The target is 5-formyltetrahydrofolate cyclo-ligase from Lactobacillus: MLIMKKKELRQRQIHRLQEFAKKDRKVEEDILLQNKFLANSLLEGVKTIGVTCPLNFEIDNQIIIEQARREGIKTYLAKSYPDKRMDFVYFDEQTQLKKSNFGILEVANPIEINNQLDLLLVPGLAFSKASHDRLGFGGGYYDRFLAEHNCKTVSLVNSVMLFDTPAWPIEETDRQVGELIALTK

The starting design is a 70-residue minibinder: RPADLDFAIDYAIKAAKEYAEERGVDARRFRRSFEEIRRELRRRRSSLTVEEIARRLSEFVRDIREAVDQ

Structure prediction before any mutation:
Amino acid sequence: MLIMKKKELRQRQIHRLQEFAKKDRKVEEDILLQNKFLANSLLEGVKTIGVTCPLNFEIDNQIIIEQARREGIKTYLAKSYPDKRMDFVYFDEQTQLKKSNFGILEVANPIEINNQLDLLLVPGLAFSKASHDRLGFGGGYYDRFLAEHNCKTVSLVNSVMLFDTPAWPIEETDRQVGELIALTK
Amino acid sequence: RPADLDFAIDYAIKAAKEYAEERGVDARRFRRSFEEIRRELRRRRSSLTVEEIARRLSEFVRDIREAVDQ
Repeated sequence: MLIMKKKELRQRQIHRLQEFAKKDRKVEEDILLQNKFLANSLLEGVKTIGVTCPLNFEIDNQIIIEQARREGIKTYLAKSYPDKRMDFVYFDEQTQLKKSNFGILEVANPIEINNQLDLLLVPGLAFSKASHDRLGFGGGYYDRFLAEHNCKTVSLVNSVMLFDTPAWPIEETDRQVGELIALTK
Repeated sequence: RPADLDFAIDYAIKAAKEYAEERGVDARRFRRSFEEIRRELRRRRSSLTVEEIARRLSEFVRDIREAVDQ
């Protein structure tokens, strides 16, 4: 098994995901993964869910957000700060969004912060099926957040993101994800 | 419990609109196509698996992308 440097694997994964985003299969997997999330009853008992606004090569989460709102679940959108902190800010269909200095959509006029989430959708570039290890974008934002806040975590993992075991070094500060939703065959 | 069919259709329509917008094509050109895919899948809902619905929606997005590229 080859182990790549994290920076090198991140660059490779971003390129692979960007190429995958051009294919029909991307749309198909986005729908299947979100449906599998819902079919596994992951919203049962959840009152608060944290999400990000995905980049175009990341997995879409709009189906989950819309279903959560129908069930009366409050949705919170990640807001990142330069010092690697994150807050989760309430948002709904009427909430205005703006691009941050990091190029990610965030709530334009934050009203309510809640970092005590029942469920957190955790983004990443690669995930290990065997160990639930995650390779993120390199800022350490989610690893820091999860070190400071207990919540249930789940990731949607498409065919490009899924590895049997980690192909990257695992560091002490790296956080595993509680549940992985992936497609089988 | 599985996702609401309309949410999946809405996602596919959004994906098609975004592709068109990125290329300077007015998504209103495809308004009838958006209405037709929703009508088709609502009619066929009870006869299709979730995998078949996802595949049909991905094919729909591909067809719009090809039309945009022409």

Every structure and binding effect here comes from computation, with nothing measured at the bench.

The binder lies against a mostly helical surface. In its opening loop, Arg1 and Asp4 form salt bridges with the target's Glu71 and Arg70. Its first helix sets Phe7 against the target's Ile63, Glu66, Gln67 and Arg70, and Tyr11 against Val27, Asp30, Ile31, Asp60 and Ile63. Its third helix follows the target from Lys22 to Asn35. Each candidate makes substitutions in the working design, the best binder so far.

Would you keep the candidate with D4T and L57I, or drop it?

Result: Drop it; predicted binding suffers. Asp4's salt bridge to the target's Arg70 disappears, and the uncharged threonine meets Asn35 instead. The binder's loop also loses backbone hydrogen bonds to the target's Asn35 and Ala39. Ile57 touches the target's Ile31 as leucine did, so the loop is the likelier source of trouble.

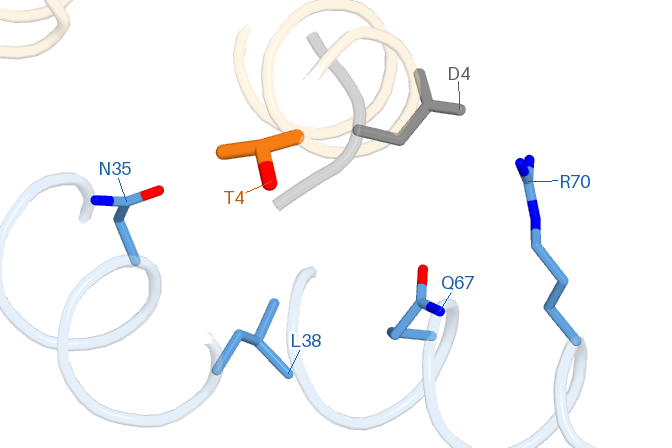
D4T near the target's Asn35 and Arg70, with the old side chain gray, the new one orange and target residues blue. Dashes in these pictures mark polar contacts in a single prediction; the description keeps to bonds found in a majority of the models.

Where does a candidate with A3Y and F7Y stand relative to the working design?

Result: Far behind, in the prediction. Of Phe7's target partners, Tyr7 retains only Glu66, to which it hydrogen-bonds. Tyr3 still touches the target's Asn35 but loses the backbone hydrogen bond. The new polar contact may be poor compensation for a well-seated ring, though either substitution could be responsible.

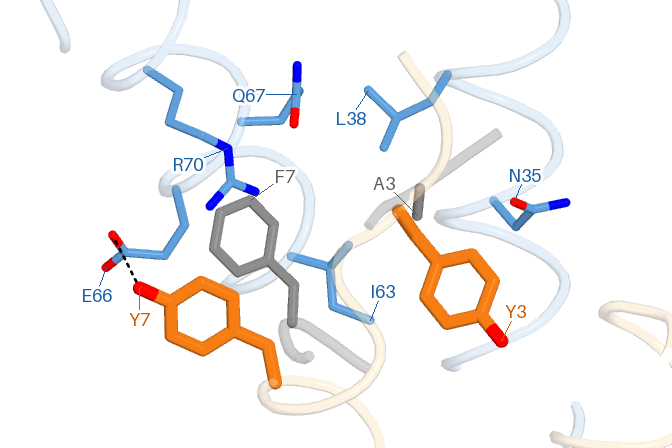
F7Y and A3Y with the target's Asn35, Ile63, Glu66 and Arg70.

True or false: F7R alone would outperform the working design.

Result: False; it is predicted to do much worse. Arg7 gains a salt bridge to the target's Glu66, but brings positive charge close to Arg70 and leaves Gln67. The binder's Arg1 also loses its bridge to the target's Glu71. With opposite charges flanking it, this spot appears to suit a neutral ring better.

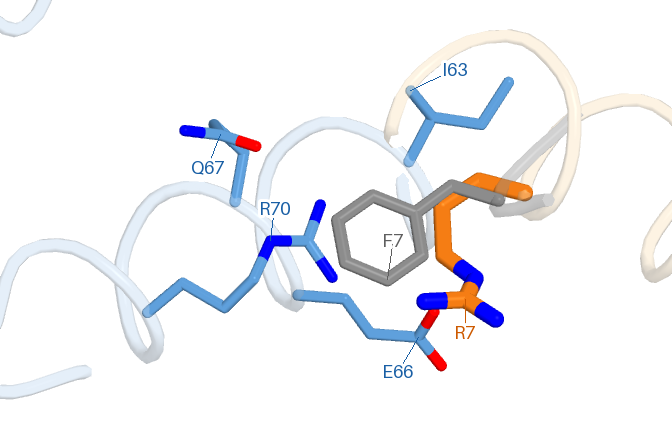
F7R among the target's Ile63, Glu66, Gln67 and Arg70.

Is the combination of E51P and R55H one to keep or to drop?

Result: Drop it; modelled binding weakens. Both third-helix residues originally only graze the target. Pro51 now rests on the target's Leu32, while His55 stays on the fringe of Glu28. The contacts don't explain the decline, although proline can disturb a helix.

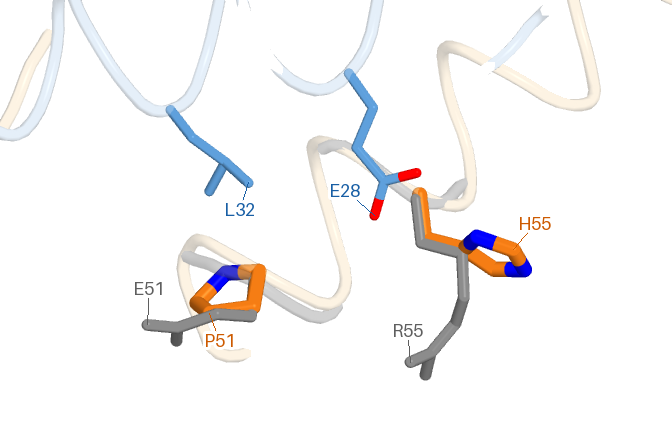
E51P and R55H beside the target's Glu28 and Leu32.

How does a candidate with V50H and S58V compare with the working design?

Result: Far behind in predicted binding, with no reliable placement on the target. In the working design, Val50 touches the target's Asn35, and Ser58 sits against Asp24, Val27 and Glu28. Both replacements are larger, so crowding along the third helix is plausible.

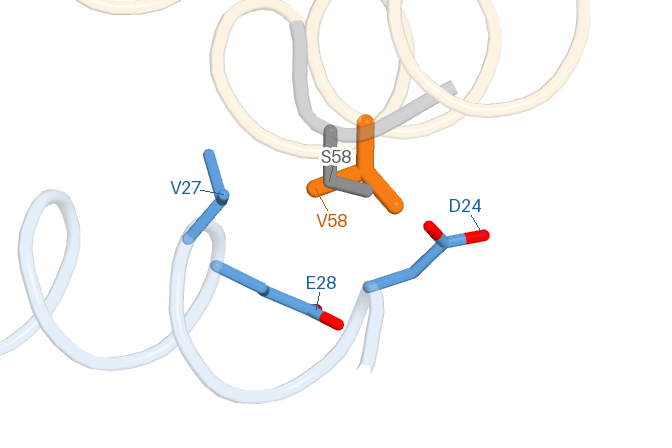
S58V by the target's Asp24, Val27 and Glu28.

True or false: D4E with R62Y would beat the working design.

Result: False; the prediction is far worse, and the binder's position becomes uncertain. Tyrosine cannot reproduce the salt bridge from the binder's Arg62 to the target's Asp24. Glu4 preserves the charge that paired with the target's Arg70, but on a longer side chain. Their separate effects are unknown.

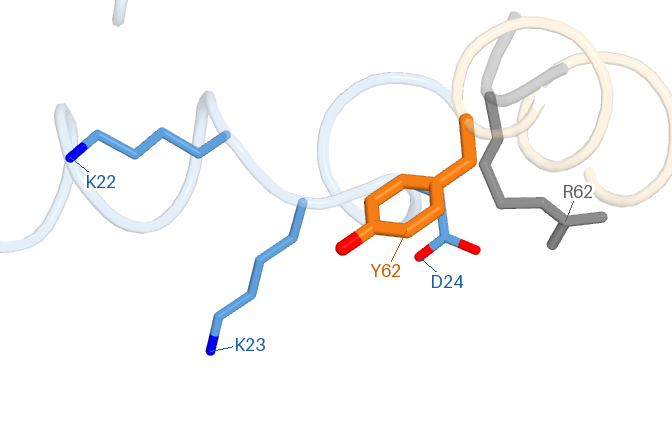
R62Y near the target's Lys22, Lys23 and Asp24.

Would you keep A8F or drop it?

Result: Keep it; predicted binding improves greatly. Ala8, on the first helix, hardly reaches the target's Ile31 and Ile63. Phenylalanine contacts both, along with Asn35, apparently filling a largely hydrophobic gap. The binder's Arg55 also gains a salt bridge to the target's Glu28. This becomes the working design.

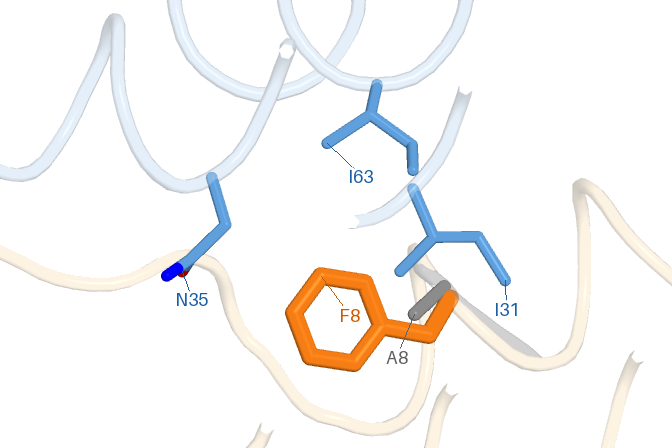
A8F with the target's Ile31, Asn35 and Ile63.

Where do R1I, D4W and S58H together leave the binder?

Result: Far behind the working design, with no dependable binding arrangement predicted. The loop gives up the charges that paired with the target's Glu71 and Arg70, while a ring replaces the small serine facing Asp24, Val27 and Glu28. Any of these could contribute.

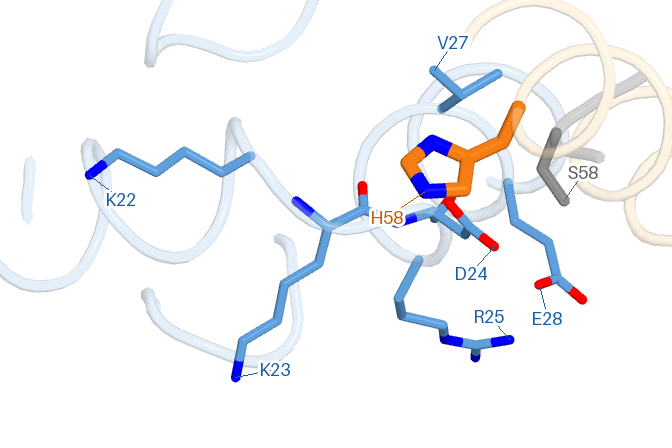
S58H near the target's Asp24, Val27 and Glu28, with the candidate laid onto the earlier design's pose.

True or false: F8A, K14R and S58A together would outperform the working design.

Result: False; the two roughly tie in the prediction, and the working design stays. Ala8 gives up the ring's contacts. Arg14 preserves lysine's salt bridge to the target's Asp60, though not its hydrogen bond to Gln62, and Ala58 keeps serine's neighbors. Since Phe8 helped so much on its own, the other substitutions may be offsetting its removal.

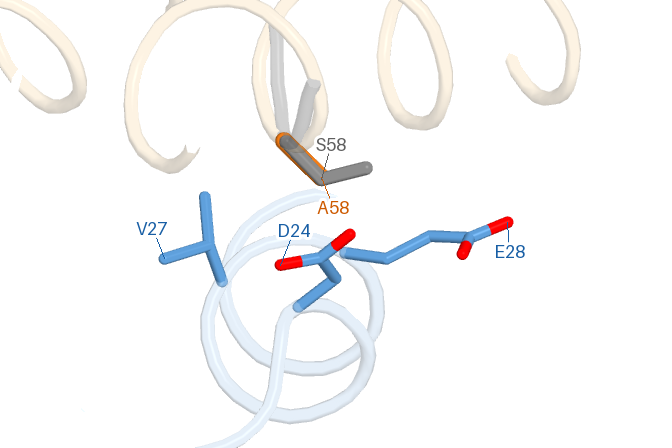
S58A against the target's Asp24, Val27 and Glu28.

Keep or drop a candidate carrying R1L, A3I and V61L?

Result: Drop it; computed binding falls sharply. Arg1 bonded to the target's Glu71 and the backbone of Leu38, whereas Leu1 finds no lasting partner. Ile3 trades a backbone hydrogen bond for packing against the target's Asn35 and Leu38. Leu61 still meets the target's Val27, but the binder's Tyr11 slips off Val27 and Asp30. Losing the Arg1 anchor is one possible cause.

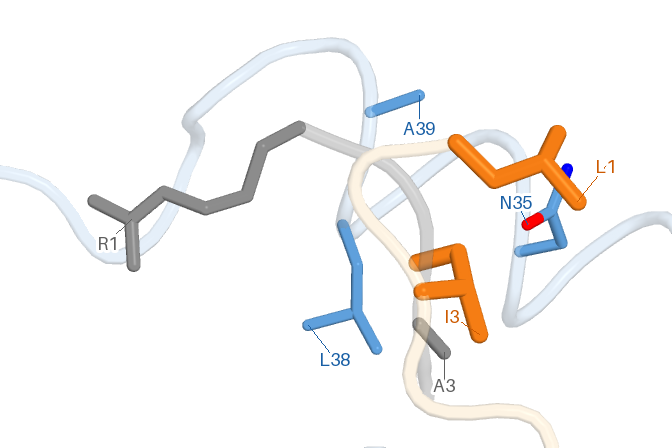
R1L and A3I by the target's Asn35, Leu38 and Ala39, with the old binder laid onto the new pose.

How does the candidate with R1A, R55W and L57I measure up?

Result: Far behind, with no trustworthy modelled complex. Replacing these arginines removes the charges that paired with the target's Glu71 and Glu28, which may explain the setback. Isoleucine also reshapes the side chain facing the target's Ile31, so the blame cannot be assigned.

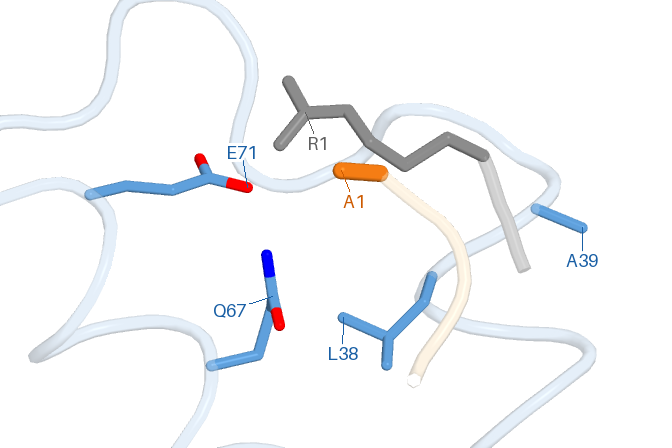
R1A near the target's Leu38, Ala39, Gln67 and Glu71.

True or false: D4P, K14R and S58A together would beat the working design.

Result: True; predicted binding improves, and all three carry forward. Pro4 touches the target's Arg70 without a salt bridge and may stiffen the loop. Arg14 holds the target's Gln62 but lacks the bridge to Asp60. Ala58 retains serine's contacts, its methyl group perhaps suiting both its own helix and the target's Val27. No substitution can claim the gain alone.

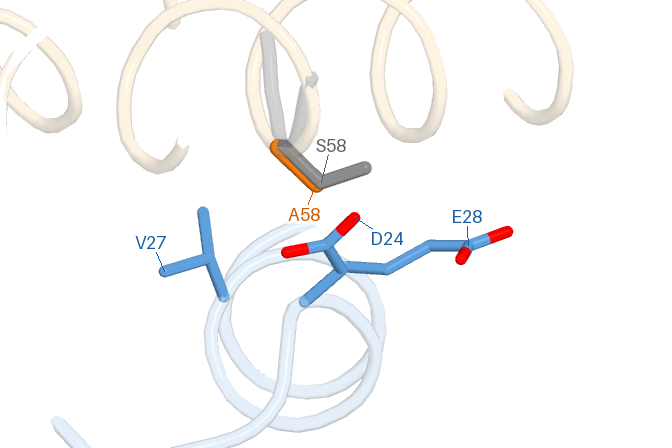
S58A facing the target's Asp24, Val27 and Glu28.

Would you keep R14W with R65F, or drop the pair?

Result: Drop it; the prediction is much poorer, and the binder has no clear seat. Arg14 hydrogen-bonded to the target's Gln62, and Arg65 to the backbone of its Ala21. Rigid aromatics are probably poor stand-ins for flexible hydrogen-bond donors at these polar spots.

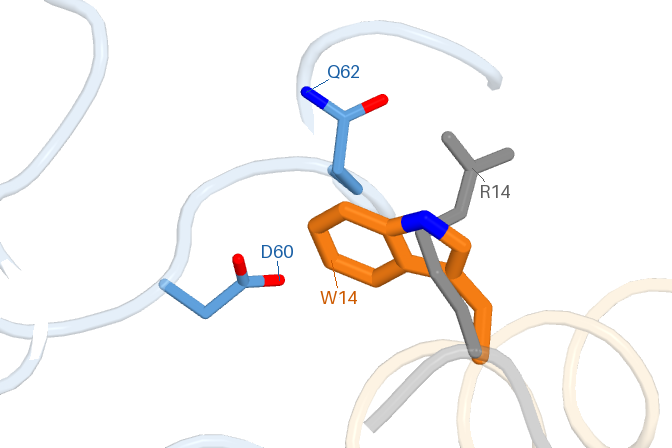
R14W beside the target's Asp60 and Gln62.

Where does the candidate with P4M and A58V stand?

Result: Far behind in modelled binding. Met4 touches the target's Leu38 in place of Arg70. Val58 keeps alanine's neighbors, but the binder's Val50 and Ala54 lose touch with the target's Leu32 and Glu28, respectively. The branched valine may be propping the third helix away, though losing proline could also matter.

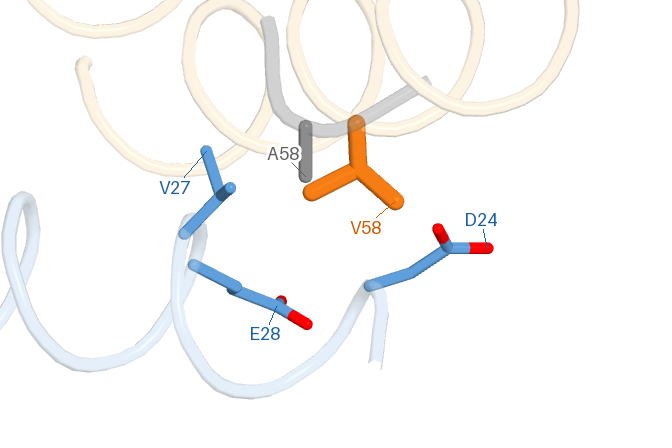
A58V with the target's Asp24, Val27 and Glu28.

True or false: A58M alone would outperform the working design.

Result: False; it is predicted to fare far worse, without a credible docking position. Alanine already reaches the target's Asp24, Val27 and Glu28, and methionine presumably finds no room. This single substitution supports crowding as an explanation for the valine and histidine candidates too.

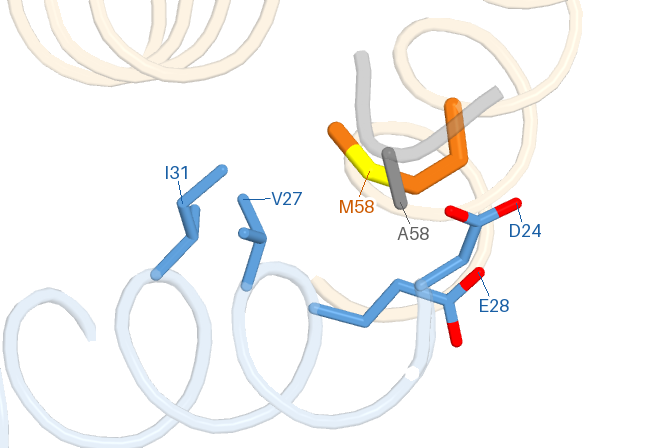
A58M near the target's Asp24, Val27, Glu28 and Ile31.

Would you keep A3L with F8A, or drop the pair?

Result: Keep it; predicted binding improves, making this the working design. Ala8 again only skims the target. Position 3, previously just brushing it, now puts leucine against the target's Ile31 and Asn35, both former partners of Phe8. The binder's Arg1 also settles against the target's Leu38, Leu43 and Glu71. Leucine seems to cover the same patch from the loop, though neither substitution is tested alone in this design.

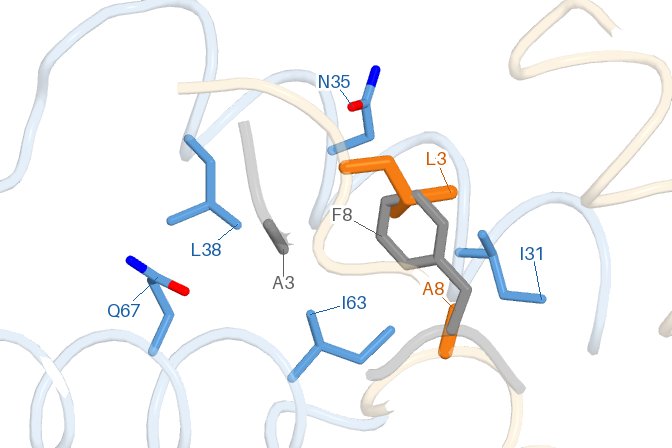
A3L and F8A with the target's Ile31, Asn35, Leu38 and Ile63.

That candidate is the best overall, predicted to bind far better than the start through a confidently modelled interface. It differs from the start by A3L, D4P, K14R and S58A: RPLPLDFAIDYAIRAAKEYAEERGVDARRFRRSFEEIRRELRRRRSSLTVEEIARRLAEFVRDIREAVDQ

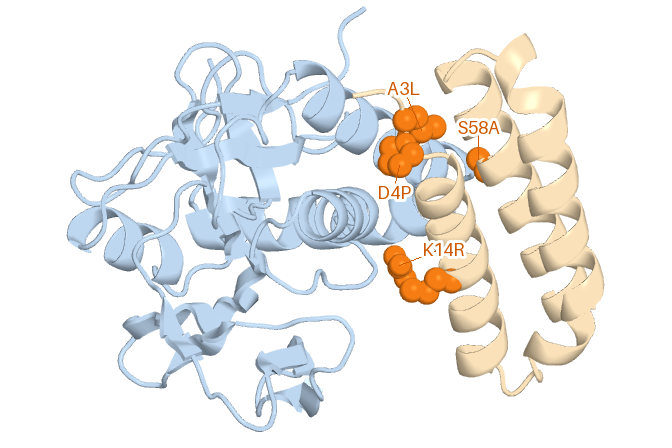
The final complex, with the target pale blue, the binder pale orange and side chains that differ from the start as orange spheres.

What does this target want? The predictions favor hydrophobic cover over its Ile31 and Asn35, supplied by the binder's Phe8 or, with alanine there, Leu3. They favor phenylalanine at binder position 7, between the target's Glu66 and Arg70, and a small residue, alanine or serine, at 58. The best design has proline at 4 and retains Tyr11, Ala54, Leu57 and Val61 against the target's Val27 and Ile31 patch, although their individual importance is untested.

Around that core, the predictions favor the binder's Arg1, Arg14, Arg55 and Arg62 facing the target's Glu71, Asp60, Glu28 and Asp24, with Arg65 reaching its backbone. Candidates that put uncharged residues at those positions all fall back, though always with several substitutions at once. The clearest things to avoid are arginine at binder position 7 and bulk at 58.